# Nanobody substitutions at the surface of a PaaI family thioesterase

The target was a PaaI family thioesterase from Alcaligenaceae.

Target sequence: MTDVPETPINMPNHDRPDVEAALAAAGWRRLNGGTFMNHIGPLWTTKDEADWRYGLQADARHLNPAGQVHGGVLQTLIDHVLSLVAWRAVDRRACITLHTDSQFLSGVSSGEFIEAHATETHRTRGMIFMRGSLAVGTRPVLHAQGIFKILSDRNGDNARHITPSV

Starting nanobody, numbered sequentially along the chain: QVQLQESGGGSVQAGGSLRLSCVASGSISDFELVDWYRQAPGKQRELVAGIDSDGITDYGDFVKGRFTISRDNAKNTVYLQMDSLKPEDTAVYYCAARFSAFPASRDVYWGHGTQVTVSS

Backbone model:
Amino acid sequence: MTDVPETPINMPNHDRPDVEAALAAAGWRRLNGGTFMNHIGPLWTTKDEADWRYGLQADARHLNPAGQVHGGVLQTLIDHVLSLVAWRAVDRRACITLHTDSQFLSGVSSGEFIEAHATETHRTRGMIFMRGSLAVGTRPVLHAQGIFKILSDRNGDNARHITPSV
Amino acid sequence: QVQLQESGGGSVQAGGSLRLSCVASGSISDFELVDWYRQAPGKQRELVAGIDSDGITDYGDFVKGRFTISRDNAKNTVYLQMDSLKPEDTAVYYCAARFSAFPASRDVYWGHGTQVTVSS
Repeated sequence: MTDVPETPINMPNHDRPDVEAALAAAGWRRLNGGTFMNHIGPLWTTKDEADWRYGLQADARHLNPAGQVHGGVLQTLIDHVLSLVAWRAVDRRACITLHTDSQFLSGVSSGEFIEAHATETHRTRGMIFMRGSLAVGTRPVLHAQGIFKILSDRNGDNARHITPSV
Repeated sequence: QVQLQESGGGSVQAGGSLRLSCVASGSISDFELVDWYRQAPGKQRELVAGIDSDGITDYGDFVKGRFTISRDNAKNTVYLQMDSLKPEDTAVYYCAARFSAFPASRDVYWGHGTQVTVSS
């Protein structure tokens, strides 16, 4: 007898092998963004030289009752991407959001691929400042900025395997 | 329950090469990202190289093409090939692994480190 994990799915299946094959052929790959992001994901990523790009394939799971991608989904996407780029810029030291601000510019329909980009604008010892955007092709969807706290990695319990620094 | 163990460190002359290995006791393919870090005495730990589950790599600026990160999923091993070594590369090198690219997480699995010493 098989103990089947309970995923009683009565929502539209978001597995799209044709879409995933097209994204892979265009150089995108899945990124494991962790629990919540994976739930609305997968998040897609690609790297062009030193420039990381990210994206989300919109589907029926993401829609508000008017048939447009929910603003909360867009905000989740840009918050994750701003923090991802910040995190990569600080040698993957943990970053937590202190502030984000977004301007919603246009809607997104199911089936569209939302491309996200972020860049560092300023850095202090303990904070990193970011700017980012969402677009579908050339159509702007959202602009944002954010401030992130850079956490120390030696004073946490999670660093129990780290040898002492000198 | 994944444990990481580094090996391959040692002493070399400037201009020499070393290959570091990071072996996982579980499945290394389950990690989104595996990185090499280094820390020299009196300095902060810095990222050397990273490789994701699909083999996409990135490198710290100081590497300048001298090091190559790679992975062998069948052996649960990530390698760091270090060529053209310089005395400033002297440090303890650490392997680190993460299950996800979640920037607020401090859940990182670290190895114990392996010493690299480059003499002039």

All structures and all effects on binding described here were computed, not measured.

## CDR1 and the CDR3 loop

The first mutant changed the binder's phenylalanine 31 to leucine, at a CDR1 position with no consistent target contact. Grafting it onto the starting design was predicted to loosen its grip severely. The nanobody could no longer be placed reliably. The contacts did not explain this, though the ring may have supported the shape of CDR1.

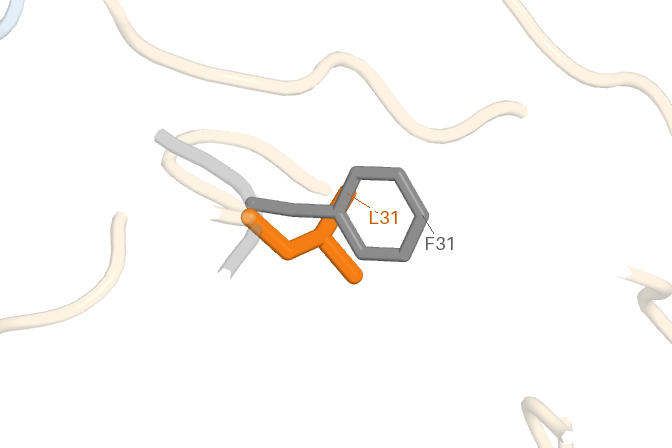
Phenylalanine 31 to leucine is overlaid on the earlier pose, old side chain gray and new orange, with no target residue (blue in other views) near enough to draw. The close-ups each come from a single predicted structure, whose polar contacts are dashed; the text counts only contacts that most of the models share.

The next mutant changed aspartate 35 to glutamate and aspartate 107 to tyrosine. Binder Asp35 lay against target Arg92 in a salt bridge, while Asp107 grazed target Asn158. In our computational screen, the pair was predicted to weaken binding greatly. No dependable pose emerged. Glutamate keeps the charge, so its extra length may have been the problem, but the tyrosine could equally have been responsible.

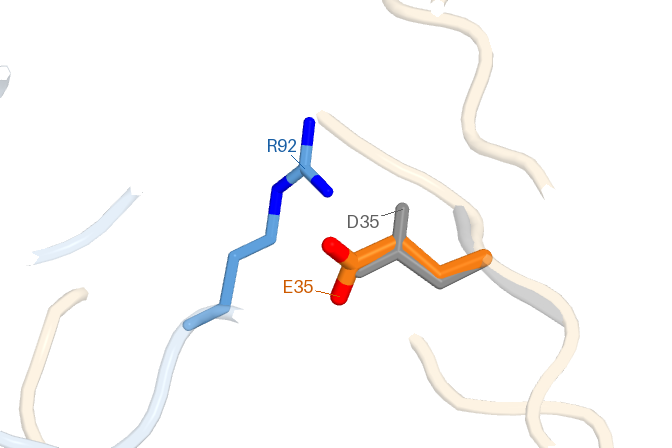
Aspartate 35 to glutamate is overlaid on the earlier pose beside target Arg92.

In CDR3, phenylalanine 102 to aspartate replaced a ring that only brushed target Gly33 and His80. The computed verdict was an improvement, and this became the best design so far. Asp102 lightly touched target Gly33 and Gly34. Target His80 gained contact with binder Pro103 and lost its hydrogen bond to the backbone of binder Ala101. A small polar residue may have suited a spot where the ring found little to rest on.

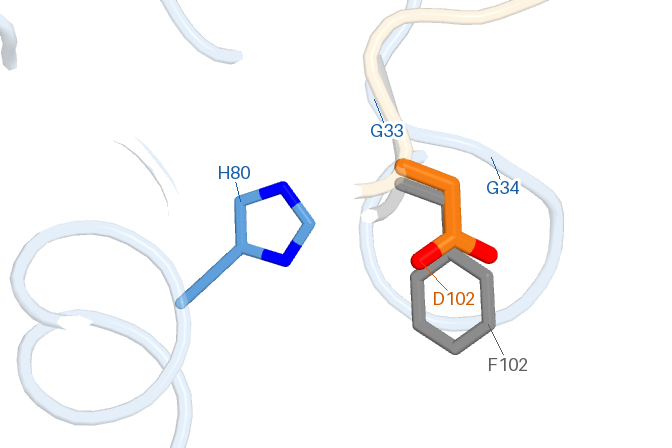
Phenylalanine 102 to aspartate is shown with target Gly33, Gly34 and His80.

## Around target Arg29, Asn32 and Cys95

Glutamate 32 to asparagine came with aspartate 54 to isoleucine. Binder Glu32 rested on target Leu31 and Asn32, and Asp54 formed a salt bridge with target Arg29. Adding both to the best design so far loosened its predicted grip. The new asparagine hardly reached target Asn32, and although Ile54 still met Arg29, that arginine lost its salt bridges to binder positions 52 and 54. Removing two acids near one arginine may have been too much.

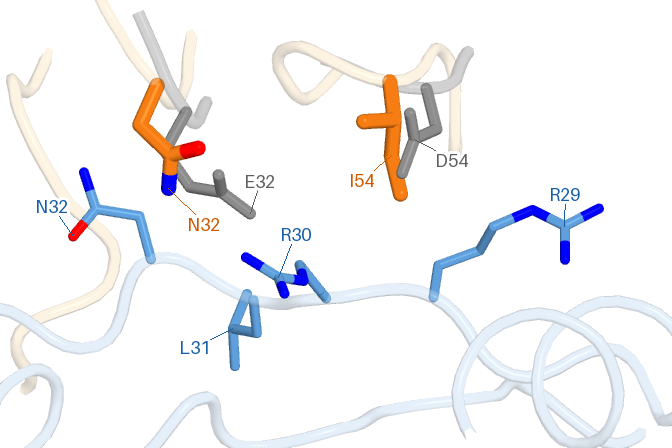
Glutamate 32 to asparagine and aspartate 54 to isoleucine appear with target Arg29 through Asn32.

Alanine 104 to serine added a hydroxyl to a residue that skimmed target Ala94, Cys95 and Ile96. The screen predicted about the same binding, and the substitution was not kept. Serine made the same faint contacts, apparently without finding a hydrogen-bond partner on the target.

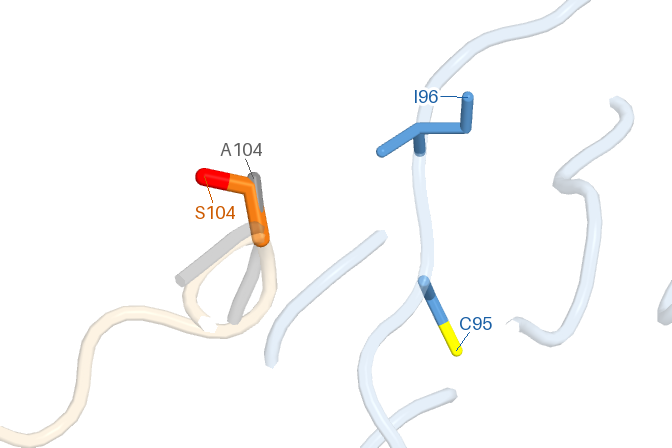
Alanine 104 to serine is shown beside target Cys95 and Ile96.

Aspartate 54 to glutamate was paired with alanine 101 to leucine. Binder Asp54 bridged to target Arg29, while Ala101 sat against target Leu31 and Trp87 and bonded backbone to backbone with target Asn32. In sum, the change was predicted to be neutral, and it was set aside. Glu54 touched Arg29 without the salt bridge. Leu101 kept alanine's contacts and added a backbone hydrogen bond to target His80, while binder Tyr37 lost its bond to target Asp91. Small gains and losses may have cancelled.

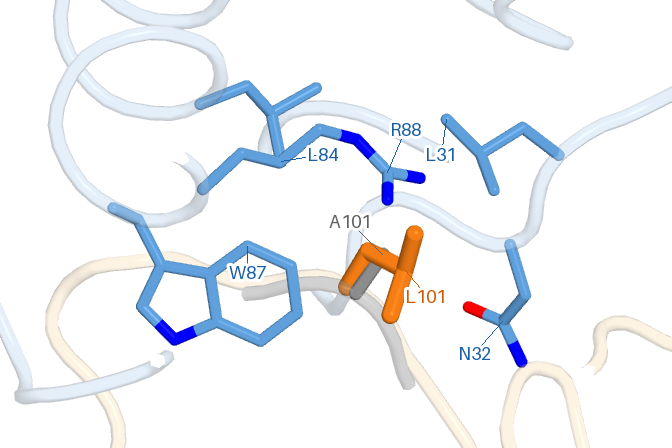
Alanine 101 to leucine is shown among target Leu31, Asn32, Leu84, Trp87 and Arg88.

## CDR3 against the target helix

Another mutant changed arginine 98 to isoleucine and serine 100 to tyrosine. Binder Arg98 lay against target Trp87 and Arg92, hydrogen bonding to the latter's backbone despite their like charges, and Ser100 touched target Asn32. Together the substitutions sharply loosened the modelled grip. Neither new residue held a contact, the nanobody shifted, and binder Asp35 and Tyr37 lost interactions with target Arg92 and Asp91. Isoleucine may have lacked the reach, or tyrosine the room.

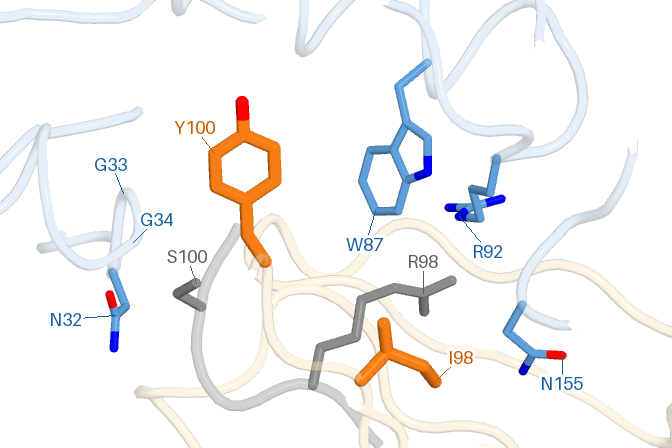
Arginine 98 to isoleucine and serine 100 to tyrosine appear with target residues including Asn32, Trp87 and Arg92.

Proline 103 to phenylalanine came with arginine 106 to leucine. Binder Pro103 nestled against His80, Ser83, Leu84 and Trp87 of the target helix and shared a backbone hydrogen bond with target Cys95. Arg106 touched target Leu151 and bonded to the backbone of target Ser152. The screen predicted much weaker binding. With no trustworthy pose, I could only suspect that a large ring fitted poorly in proline's place, and the leucine may also have contributed.

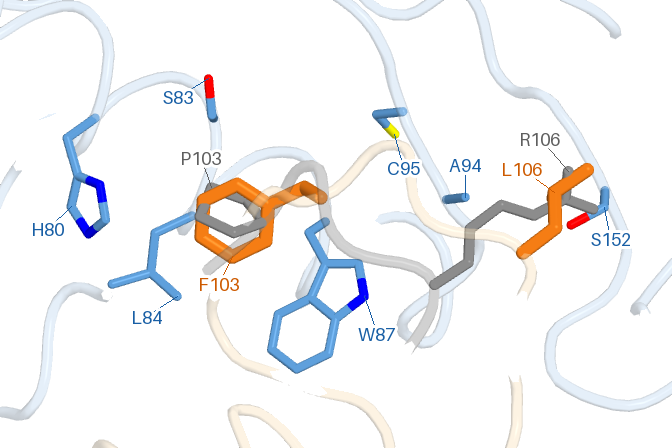
Proline 103 to phenylalanine and arginine 106 to leucine appear with target residues including His80, Trp87, Cys95 and Ser152.

## CDR2 and the base of CDR3

Aspartate 54 to glycine was combined with phenylalanine 99 to lysine. Binder Asp54 still paired with target Arg29, and Phe99 bonded to target Asn32 through its backbone. The predicted result was an improvement, and both substitutions joined Asp102 in the best design so far. Gly54 scarcely reached Arg29, Lys99 kept the backbone bond, and binder Asp58 gained contact with target Trp52. The salt bridge was evidently dispensable here. Glycine may have let CDR2 settle, but its effect could not be separated from the lysine's.

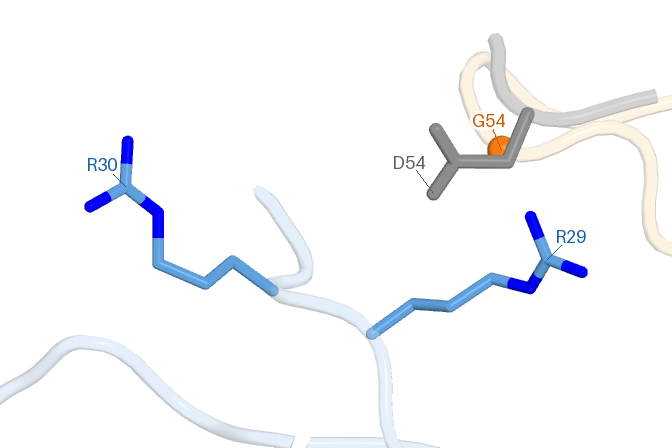
Aspartate 54 to glycine is shown beside target Arg29 and Arg30.

Next came aspartate 58 to threonine with arginine 98 to phenylalanine. Binder Asp58 touched target Trp52 and formed a salt bridge with target Arg92, whose backbone accepted a hydrogen bond from binder Arg98. Grafted onto the best design so far, the pair loosened its predicted grip. Thr58 made only glancing contacts, and Phe98 lay against target Trp87 and Arg92 without the hydrogen bond. Losing these polar links probably outweighed any relief from separating two positive charges.

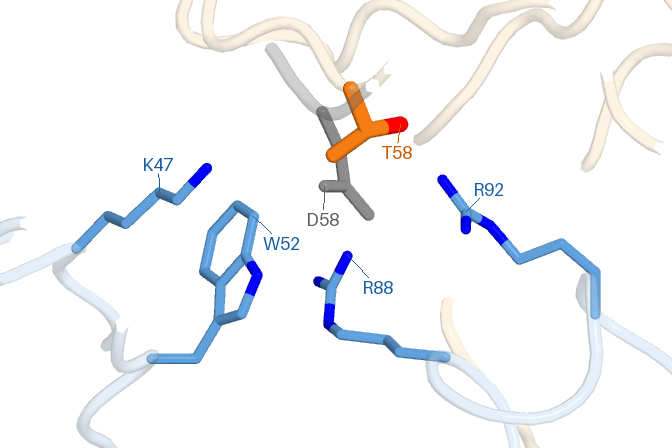
Aspartate 58 to threonine is shown with target Lys47, Trp52, Arg88 and Arg92.

## The tip of CDR3

Proline 103 to leucine, on its own, altered the binder residue seated between the target helix and Cys95. The screen predicted a large loss of binding. Yet leucine touched the same helix residues and kept the backbone bond, so the contacts offered no explanation. My inference was that proline's ring, which restricts the backbone, held the loop in a shape suited to this site.

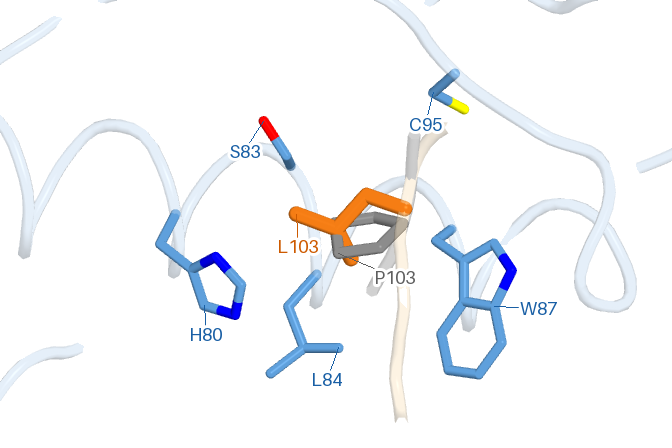
Proline 103 to leucine is shown with target His80, Ser83, Leu84, Trp87 and Cys95.

Alanine 104 to serine was then tried in the newer background, where alanine still skimmed target Ala94, Cys95 and Ile96. The computed verdict was a neutral change, and alanine stayed. The contacts remained slight, suggesting that either small side chain would do.

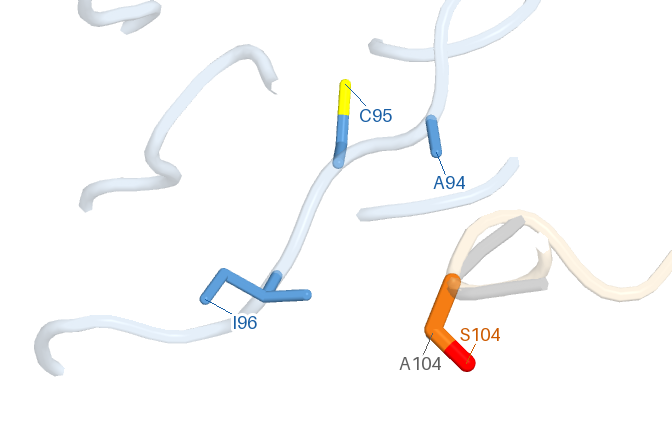
Alanine 104 to serine is shown beside target Ala94, Cys95 and Ile96.

Aspartate 102 to proline was paired with tyrosine 109 to glutamine. Binder Asp102 brushed target Gly33 and Gly34, and Tyr109 leaned on target Arg160. Putting both into the best design so far loosened its modelled grip. Pro102 grazed target Gly33 and His80, and Gln109 had no lasting partner. The pose shifted, costing binder Arg98 its hydrogen bond and Ala101 its contact with target Leu31. A second proline may have bent the loop, or the lost tyrosine may have steadied it.

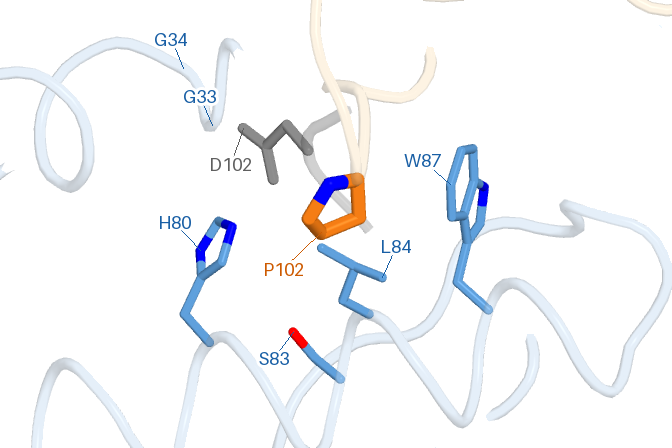
Aspartate 102 to proline appears with target residues including Gly33, Gly34, His80 and Trp87.

## CDR2 near target Trp52, and the far side of CDR3

Aspartate 52 to tyrosine came with alanine 104 to serine. Binder Asp52 by now had no stable target contact, and Ala104 only skimmed target Ala94 through Ile96. The screen predicted stronger binding, and both were carried forward. Tyr52 lay against target Leu31 and Trp52 and hydrogen bonded to target Arg92, while binder Ile56 gained contact with target Thr45. Because Ser104 alone had been neutral in this background, the gain most likely came from tyrosine, whose ring could cover nonpolar surface while its hydroxyl reached the arginine.

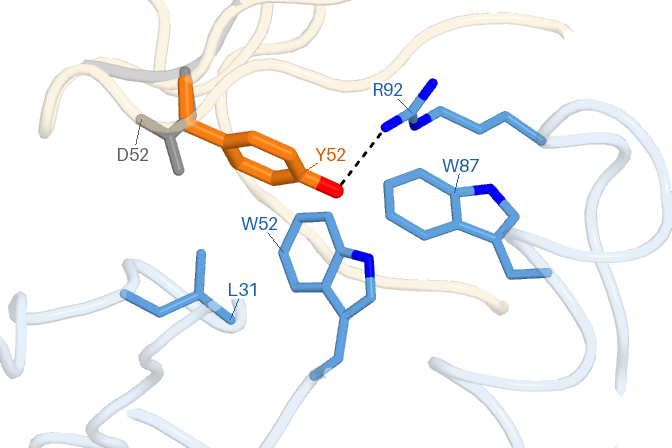
Aspartate 52 to tyrosine is shown with target Leu31, Trp52, Trp87 and Arg92.

Proline 103 to leucine was combined with aspartate 107 to lysine. Binder Pro103 sat on target Ser83, Leu84 and Trp87 and bonded to target Cys95, while Asp107 grazed target Asp157. The prediction amounted to a major setback. Leu103 lost the backbone bond and the Leu84 contact, Lys107 just reached target Arg160, and binder Tyr52 and Arg106 lost their hydrogen bonds. This fitted a structural role for proline, though the lysine's share was unknown.

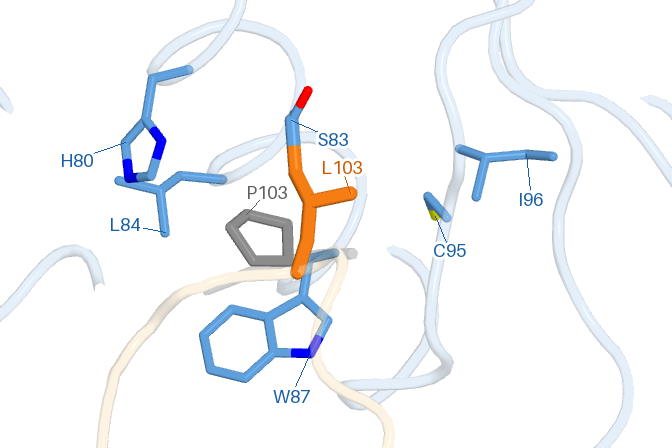
Proline 103 to leucine appears with target residues including Ser83, Leu84, Trp87 and Cys95.

Isoleucine 56 to leucine came with arginine 106 to tyrosine. Binder Ile56 touched target Arg29, Thr45, Thr46, Lys47 and Trp52. Binder Arg106 lay along target Ala94, Leu151 and Arg154 and bonded to the Ser152 backbone. Grafting the pair onto the best design so far left its predicted grip about unchanged, and neither was kept. Leu56 retained all but the Lys47 contact, Tyr106 reproduced arginine's interactions, and binder Asp58 switched a salt bridge from target Lys47 to Arg88. Both replacements seemed able to do much the same job as the originals.

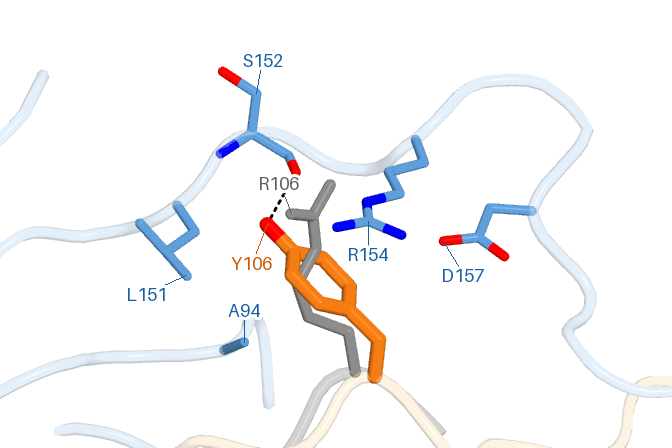
Arginine 106 to tyrosine is shown with target Ala94, Leu151, Ser152, Arg154 and Asp157.

## The whole interface

The best design overall was predicted to bind far better than the start, with a confidently modelled interface. It carried aspartate 52 to tyrosine, aspartate 54 to glycine, phenylalanine 99 to lysine, phenylalanine 102 to aspartate and alanine 104 to serine.

Final sequence: QVQLQESGGGSVQAGGSLRLSCVASGSISDFELVDWYRQAPGKQRELVAGIYSGGITDYGDFVKGRFTISRDNAKNTVYLQMDSLKPEDTAVYYCAARKSADPSSRDVYWGHGTQVTVSS

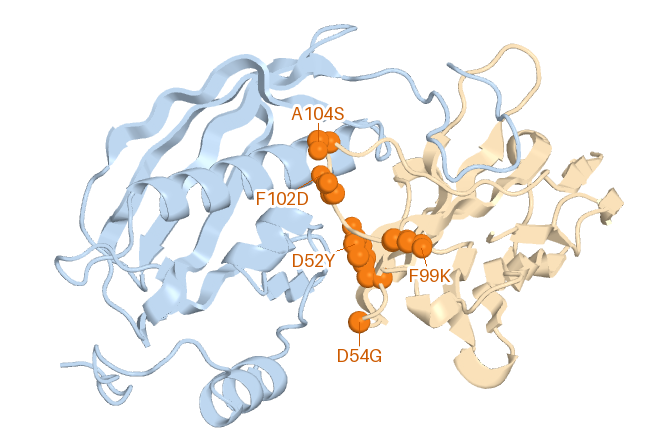
The final complex shows the target in pale blue and the binder in pale orange, with side chains that differ from the start as orange spheres.

The predictions favored a binder that seated proline 103 against the target helix around Trp87, with backbone hydrogen bonds from CDR3 to target Asn32 and Cys95. They also favored surrounding target Arg92 with aspartates at binder positions 35 and 58, an arginine at 98 to reach its backbone, and a tyrosine at 52 that also covered target Leu31 and Trp52. The evidence for 35, 58 and 98 came only from paired substitutions.

Elsewhere on the binder, aspartate was preferred to phenylalanine at 102, and glycine 54 with lysine 99 was favored as a pair. The predictions accepted isoleucine or leucine at 56, alanine or leucine at 101, a small residue at 104, and a long hydrogen-bond donor at 106. They argued against replacing Pro103 with a larger hydrophobic residue, stripping the polar links to target Arg92, and assuming that a residue such as binder Phe31 was free to change because it made no steady contact.